# Fitting an antibody to the exposed loop of a CAP domain

An exposed protein loop is an awkward thing to grip. Its backbone groups are already satisfied by water, so a binder must replace the hydrogen bonds it displaces while covering whatever nonpolar surface is available. Here the target is a CAP domain-containing protein from Sporomusa, and the binder is an antibody Fv.

Target sequence: MNKDRADNGLTALKSNVQLTKLAEDYAQDMIKRGYFSHYNPEGLSPFQRMNNAGITYKTAGENLAINTSVAAAEKAFMNSSGHRANILNSTYTDVGVGVVRSPGGSVYVVQEFISK

Starting design: VH: DVQLQESGPSLVKPSQTLSLTCSVTGDSVSRYAYSWIRKFPGNRLEYMGYVNSRGNTGYNPSLKSRISITRDTSKNQYYLDLNSVTTEDTATYYCANSFLDYWGQGTLVTVSA VL: DIVLTQSPATLSVTPGNSVSLSCRASQSVDEFLHWYQQKSHESPRLLIKYISERVSGIPSRFRGRGRGTRFRLSINSVETEDFGMYFCQQSEERLFTFGGGTKLEIK

In silico complex, binder last:
Amino acid sequence: MNKDRADNGLTALKSNVQLTKLAEDYAQDMIKRGYFSHYNPEGLSPFQRMNNAGITYKTAGENLAINTSVAAAEKAFMNSSGHRANILNSTYTDVGVGVVRSPGGSVYVVQEFISK
Amino acid sequence: DVQLQESGPSLVKPSQTLSLTCSVTGDSVSRYAYSWIRKFPGNRLEYMGYVNSRGNTGYNPSLKSRISITRDTSKNQYYLDLNSVTTEDTATYYCANSFLDYWGQGTLVTVSA
Amino acid sequence: DIVLTQSPATLSVTPGNSVSLSCRASQSVDEFLHWYQQKSHESPRLLIKYISERVSGIPSRFRGRGRGTRFRLSINSVETEDFGMYFCQQSEERLFTFGGGTKLEIK
Repeated sequence: MNKDRADNGLTALKSNVQLTKLAEDYAQDMIKRGYFSHYNPEGLSPFQRMNNAGITYKTAGENLAINTSVAAAEKAFMNSSGHRANILNSTYTDVGVGVVRSPGGSVYVVQEFISK
Repeated sequence: DVQLQESGPSLVKPSQTLSLTCSVTGDSVSRYAYSWIRKFPGNRLEYMGYVNSRGNTGYNPSLKSRISITRDTSKNQYYLDLNSVTTEDTATYYCANSFLDYWGQGTLVTVSA
Repeated sequence: DIVLTQSPATLSVTPGNSVSLSCRASQSVDEFLHWYQQKSHESPRLLIKYISERVSGIPSRFRGRGRGTRFRLSINSVETEDFGMYFCQQSEERLFTFGGGTKLEIK
């Protein structure tokens, strides 16, 4: 992630503990309850989930992937215009990354981005 | 096992309000998001809107001024109100869960004089 | 909102032959593209979620593929029970949208 930003002339995103926990919890919830969406079964958006966690921000974004490996997920993100736009967004300052392997062997990757 | 069932009138006159009920069993209306969808006689599906676990709603912009989705958590039901109907609102109306993997059987509503 | 355009509107096929149905999105929907089947007098039935994941009980002759804005549903060796309507649906945005549908009918 930050290597891709550096290659594009951007500053590194700061690892954020609250965002990382949010991302890991969401990846686990998607596995536990068997869904894949920006919106959980409760109908809550990434913004609503961040607000519930007490995270403050000016802007925010989320990337989601299921893949065979973290490396494959990162490559897929950079080959998708929408996902790459979040990774390369110059206004974001912080990121949290959740990576959880499902029982079936797939890797769920969640990236949470904010600007402060 | 989640089950959804639509109920309401099968005939509504133009300019009136179409009101439908979805009864949910096996799940809680207060805990999850739920949707209304309709299918027109020409086999076109239209997502109408949703209500989430907090009672917040989102509506299809084409219906925004006419649609209301509400719920009664004590009855485990949610509702569709569509105001000022015309014959173009004749459709089969479905309720469905968060991710549209459980649907009701559908109820045909005809709008005619 | 995200517009999904399905083509063709009608597809006539002799059972045993294979077909491919198209769905195009007005903007990227990432992996959040799903396919439904609806037979006469039935509710829509989810066939494939997230581009290519068949729902439990869906025959392997149904396959989904695509990426971003362009998606296809293939049905290899169409069987008589496969005739009906097919819809794509996006869940990238919370206000979901459906494609206009493809009617699969016997030739």

All structures and changes in binding described here come from computation, not measurement. Residues are numbered sequentially along each chain, not by an antibody scheme. Each variant is compared with the template, the best design so far.

## Variant 1

The heavy-chain edits p.Tyr32Arg and p.Ser98Gly replace two residues that rest against target Pro41; Ser98 also hydrogen-bonds to its backbone. The variant scores far below the template, with no reliable pose. Trading an aromatic ring for a charge and removing a side chain may leave the proline poorly covered.

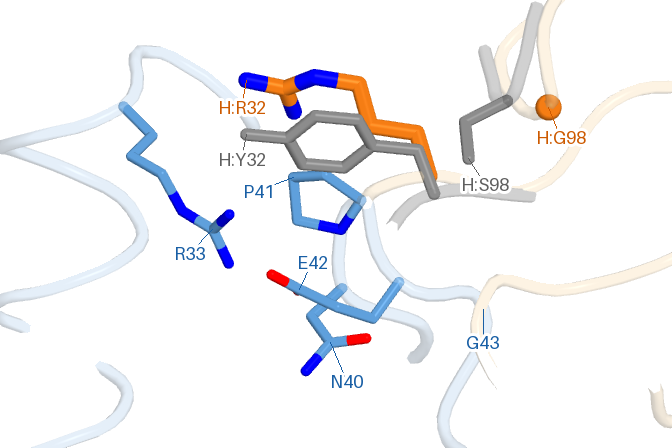
Heavy-chain p.Tyr32Arg and p.Ser98Gly are overlaid on the template pose near target Pro41, with old side chains gray, new ones orange and target residues blue. The close-ups each come from a single predicted structure, whose polar contacts are dashed; the text follows the consensus of the predictions, so the two can differ.

## Variant 2

Heavy-chain p.Asn52Tyr changes a contact with target Gly43, while p.Arg54Asn replaces a residue that touches target Leu44 and hydrogen-bonds to target Asn52. The pair is predicted to diminish binding sharply, and the binder's placement is uncertain. Tyrosine may crowd the loop, or asparagine may fall short of arginine's partners.

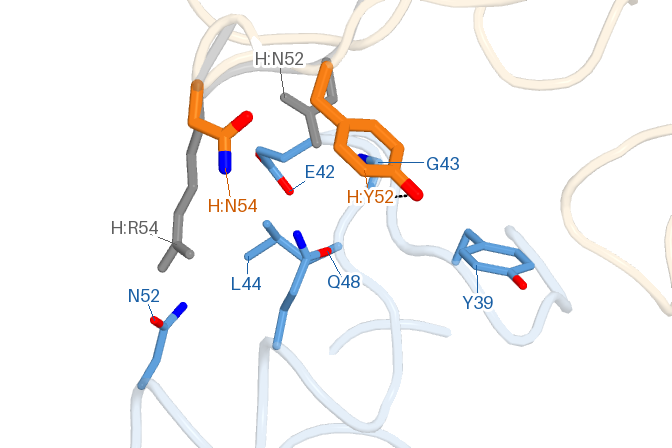
Heavy-chain p.Asn52Tyr and p.Arg54Asn appear with target Gly43, Leu44 and Asn52.

## Variant 3

Heavy-chain p.Tyr32Lys, at target Pro41, accompanies light-chain p.Tyr50Val, p.Glu92Leu and p.Glu93Trp. Tyr50 contacts target Phe36 and hydrogen-bonds to its backbone; both glutamates merely graze target Tyr39. This ranks much worse and yields no dependable complex. Valine cannot supply tyrosine's hydrogen bond, one possible cause among several.

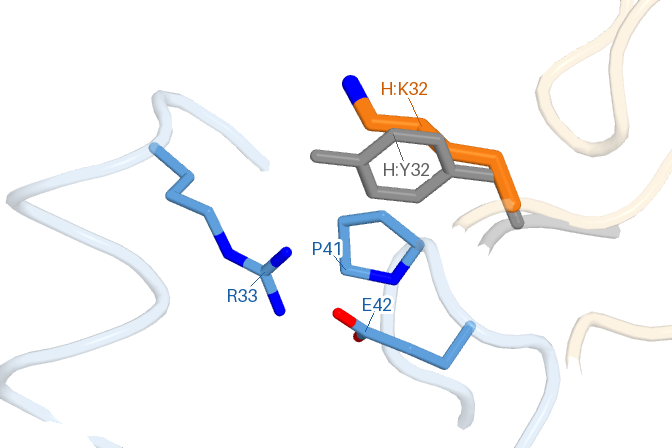
Heavy-chain p.Tyr32Lys is overlaid on the template pose beside target Arg33 and Pro41.

## Variant 4

Heavy-chain p.Phe99Tyr and light-chain p.Phe32Tyr each add a hydroxyl. The heavy-chain ring lies against target Tyr35, Ser37 and Tyr39 through Pro41, the light-chain ring against target Phe36, His38 and Leu64. The variant scores well below the template, without a convincing pose. Burying an unpartnered hydroxyl at either site could be costly.

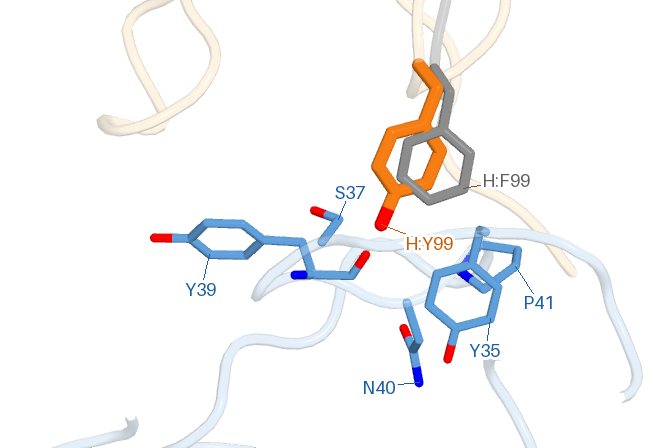
Heavy-chain p.Phe99Tyr is overlaid on the template pose among target Tyr35, Ser37 and Pro41.

## Variant 5

Heavy-chain p.Ala33His and p.Ser53Tyr alter residues hydrogen-bonded to the backbones of target Pro41 and Glu42, respectively. Light-chain p.Phe32Tyr and p.Arg94Trp change contacts with target Phe36 and Tyr39. Together they are predicted to diminish binding greatly. No trustworthy pose emerges, perhaps because larger side chains obstruct the close backbone pairing.

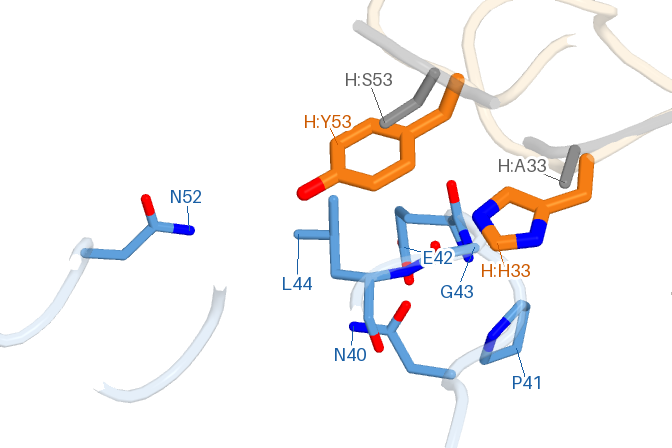
Heavy-chain p.Ser53Tyr and p.Ala33His are overlaid on the template pose along target Pro41 and Glu42.

## Variant 6

Heavy-chain p.Ser98Tyr replaces the serine bonded to target Pro41, and light-chain p.Phe32Trp enlarges the ring against target Phe36, His38 and Leu64. The variant ranks about level with the template, which stays. Tryptophan keeps those contacts and adds a hydrogen bond to the Phe36 backbone, while Tyr98 leaves Pro41 for target Tyr39. Gains and losses may cancel.

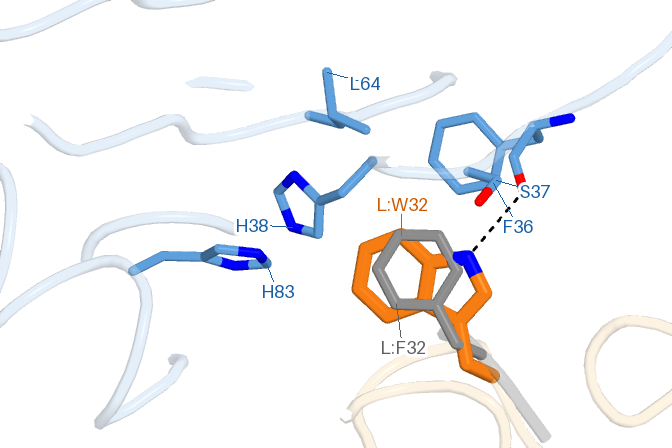
Light-chain p.Phe32Trp is shown with target Phe36, His38 and Leu64.

## Variant 7

Heavy-chain p.Tyr32Leu and p.Ala33Leu change neighbors that meet target Pro41, through packing and a backbone hydrogen bond respectively. The pair is predicted to boost binding and becomes the template. Both interactions survive, and Leu33 now covers target Gly43, which heavy-chain Asn52 releases. Leucine plausibly suits the exposed surface of a proline and a glycine, though neither edit is tested alone.

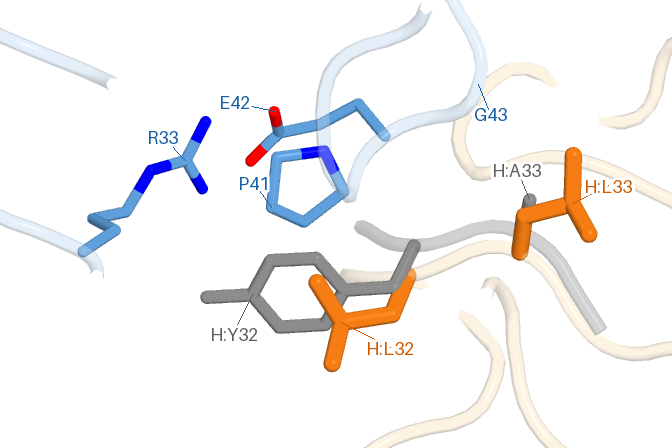
Heavy-chain p.Ala33Leu and p.Tyr32Leu sit beside target Pro41, Glu42 and Gly43.

## Variant 8

Light-chain p.Glu31Leu replaces a glutamate that only brushes target Phe36 and Leu64, and p.Phe32Asn removes a ring lying against target Phe36 and His38. This scores above the template, and both edits carry forward.

Leu31 settles on target Phe36 and Ile66, while Asn32 makes little contact. Heavy-chain Asn52 and Asn56 gain hydrogen bonds to target Gly43 and Gln48, although light-chain Asp30 loses target Ser80 and His83. Placing leucine instead of a charge on this hydrophobic patch probably helps.

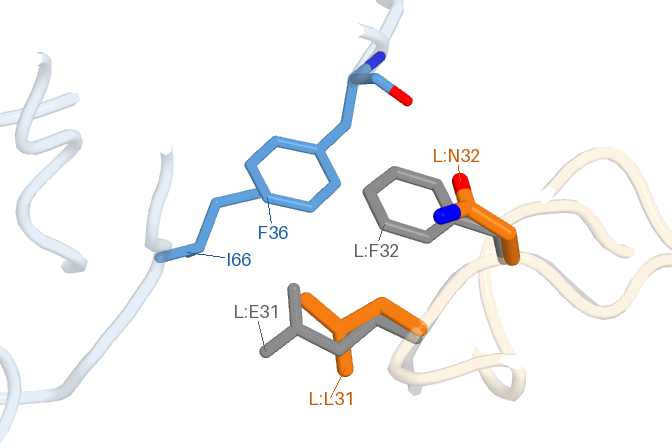
Light-chain p.Glu31Leu and p.Phe32Asn appear near target Phe36 and Ile66, with the old binder overlaid on the new pose.

## Variant 9

Heavy-chain p.Leu33Phe enlarges the residue covering target Gly43. Light-chain p.Tyr50Ile replaces the ring that touches target Tyr35 and Phe36 and bonds to the latter's backbone. The result ranks far worse, with no credible pose. As in variant 3, losing tyrosine's ring and hydroxyl is a possible cause.

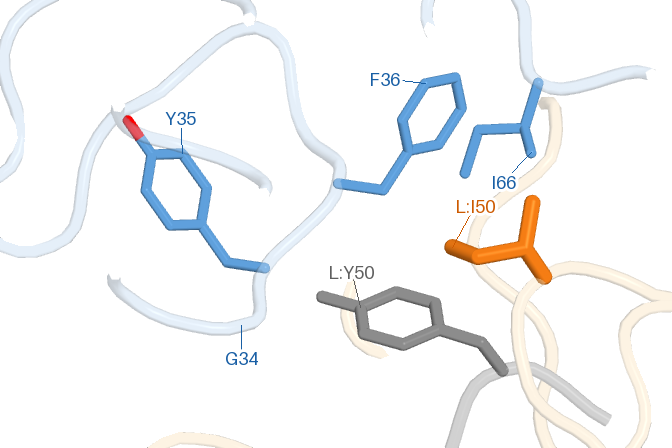
Light-chain p.Tyr50Ile is shown with target Tyr35 and Phe36.

## Variant 10

Heavy-chain p.Leu33Ala restores alanine beside target Pro41 and Gly43, and light-chain p.Leu31Gln puts an amide against target Phe36 and Ile66. This is predicted to diminish binding severely, leaving the pose unresolved. The starting design accommodated Ala33, so the light-chain edit, or the loss of both nonpolar contacts together, seems the likelier explanation.

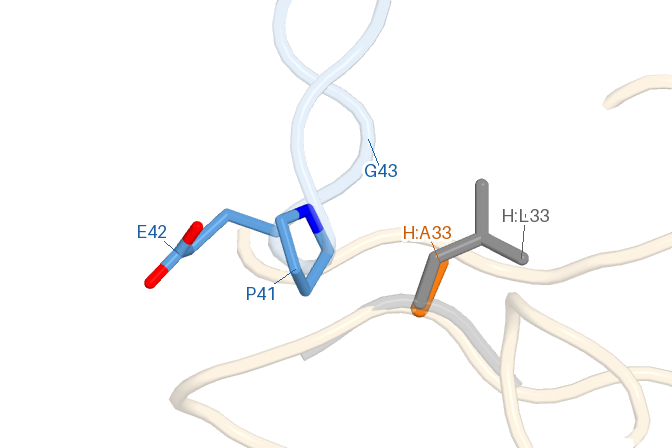
Heavy-chain p.Leu33Ala is overlaid on the template pose beside target Pro41 and Gly43.

## Variant 11

Heavy-chain p.Leu33Tyr changes the residue at target Pro41 and Gly43, while light-chain p.Arg94Val shortens one that now only skims target Tyr39. The variant scores far below the template and has no reliable placement. A rigid ring may fit over Gly43 less well than leucine, though valine could also contribute.

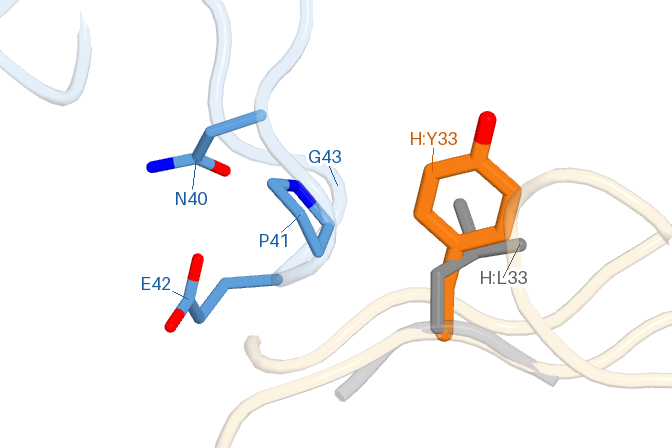
Heavy-chain p.Leu33Tyr is overlaid on the template pose near target Pro41 and Gly43.

## Variant 12

Heavy-chain p.Leu32Ile reshapes a contact with target Pro41 and Glu42, and p.Ser53Gly removes a side chain bonded to the Glu42 backbone. These rank much worse, without a dependable pose. Glycine lacks serine's hydroxyl and may loosen the binder's loop; isoleucine's branching close to the backbone could matter too.

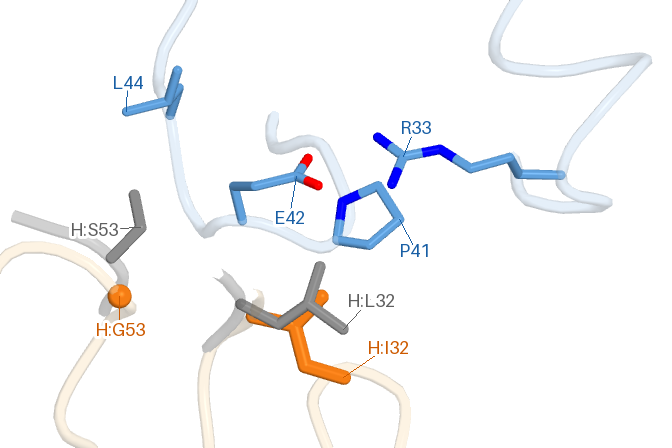
Heavy-chain p.Leu32Ile and p.Ser53Gly appear with target Pro41 and Glu42.

## Variant 13

Heavy-chain p.Leu32Glu and p.Leu33Glu replace the leucines along target Pro41 through Gly43, and p.Arg54Leu removes a hydrogen bond to target Asn52. Light-chain p.Leu31Val shortens the contact with target Phe36 and Ile66. The set is predicted to diminish binding heavily, and no convincing complex forms. Two carboxylates near target Glu42 may bring repulsion and be costly to strip of water.

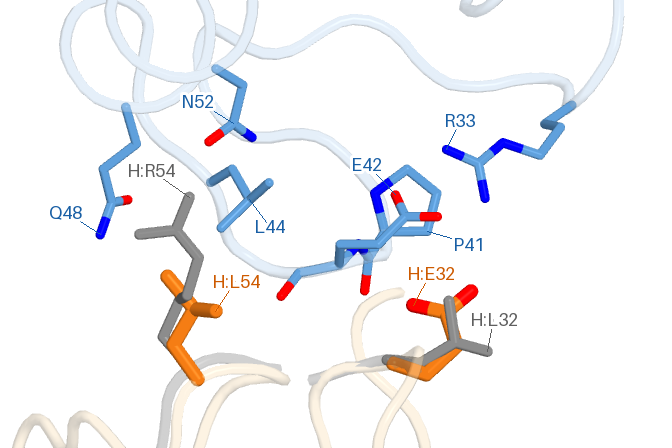
Heavy-chain p.Leu32Glu and p.Arg54Leu are overlaid on the template pose near target Pro41, Glu42 and Asn52.

## Variant 14

Heavy-chain p.Arg54Gln and p.Ser98Pro replace hydrogen-bond partners of target Asn52 and Pro41, respectively. Heavy-chain p.Tyr34Arg and light-chain p.Glu53Gln alter residues with no persistent target contact. The variant ranks better, and all four edits enter the template.

Gln54 lies against target Leu44 and hydrogen-bonds to target Gln48. Pro98 keeps the Pro41 contact without serine's hydrogen bond and may stiffen its own loop. The other two residues still make no lasting contact, so any contribution from them is unexplained.

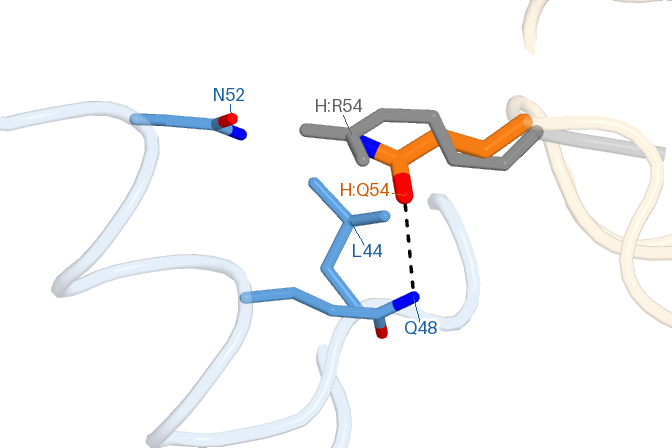
Heavy-chain p.Arg54Gln is shown with target Leu44, Gln48 and Asn52.

## Variant 15

Heavy-chain p.Leu33Tyr and p.Asn52Leu change two contacts with target Gly43, and p.Phe99Trp enlarges the ring against target Tyr35, Ser37, Asn40 and Pro41. Light-chain p.Leu31Trp alters the contact with target Phe36 and Ile66. The variant scores far below the template.

Tyr33 keeps its backbone bond to Pro41 but leaves Gly43, and Leu52 loses the hydrogen bond there. Trp99 trades Asn40 and Pro41 for target Tyr39, while Trp31 loses Ile66. The larger side chains appear to fit less closely.

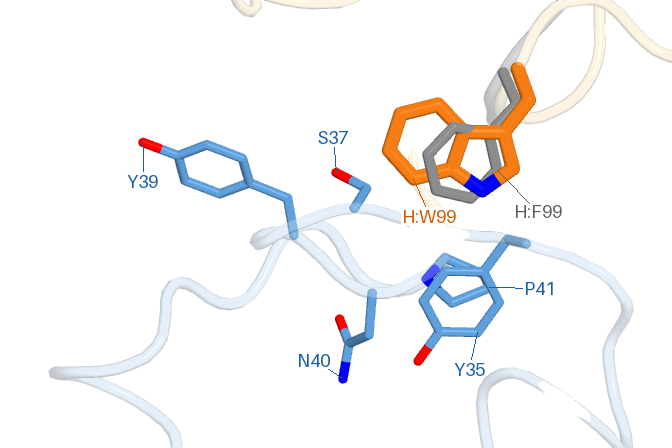
Heavy-chain p.Phe99Trp is shown among target Tyr35, Ser37, Tyr39 and Pro41.

## Variant 16

Heavy-chain p.Asn52Leu and p.Ser53Lys replace residues hydrogen-bonded to the backbones of target Gly43 and Glu42. They rank far worse. Both new residues scarcely reach the loop, and heavy-chain Gln54 and Asn56 lose contacts with target Leu44 and Gln48, respectively. Light-chain Arg94 gains a bond to Gly43, but lysine forms no salt bridge with Glu42. Short polar side chains seem better matched to this backbone.

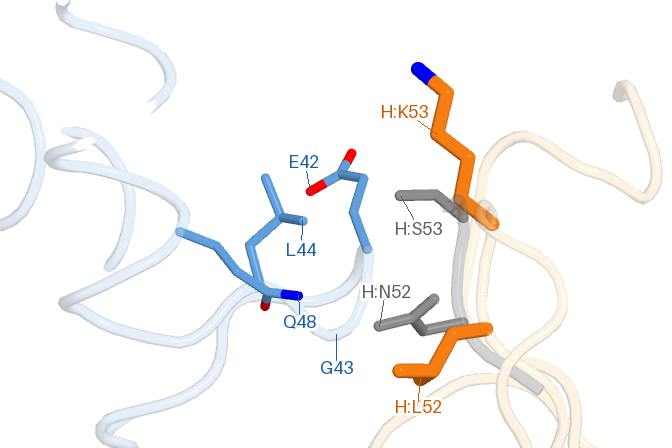
Heavy-chain p.Asn52Leu and p.Ser53Lys appear beside target Glu42 and Gly43.

## What this target wants

The best design is variant 14, which also carries the edits of variants 7 and 8. It ranks far better than the starting design and has a confidently predicted interface.

Final design: VH: DVQLQESGPSLVKPSQTLSLTCSVTGDSVSRLLRSWIRKFPGNRLEYMGYVNSQGNTGYNPSLKSRISITRDTSKNQYYLDLNSVTTEDTATYYCANPFLDYWGQGTLVTVSA VL: DIVLTQSPATLSVTPGNSVSLSCRASQSVDLNLHWYQQKSHESPRLLIKYISQRVSGIPSRFRGRGRGTRFRLSINSVETEDFGMYFCQQSEERLFTFGGGTKLEIK

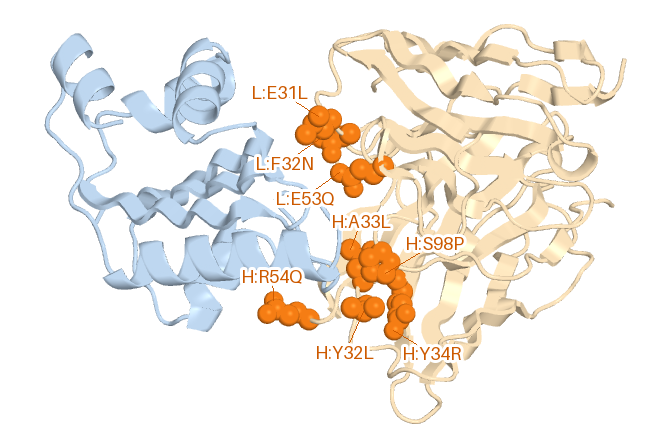
The final complex shows the target in pale blue, the binder in pale orange and side chains changed from the start as orange spheres.

The predictions favor nonpolar cover around target Pro41, supplied by heavy-chain Leu32, Leu33, Pro98 and Phe99. They also favor short polar residues, heavy-chain Asn52 and Ser53, bonded to the backbone of target Gly43 and Glu42, with the amides of heavy-chain Gln54 and Asn56 reaching target Gln48. Around target Phe36, they favor light-chain Leu31 for hydrophobic packing and Tyr50 for both its ring and its hydrogen bond.

They disfavor charges at heavy-chain 32, rings at heavy-chain 33, and replacement of heavy-chain Asn52, Ser53 and Phe99 or light-chain Tyr50. Because every variant combines edits, these preferences remain inferences, and whether any design binds is unknown.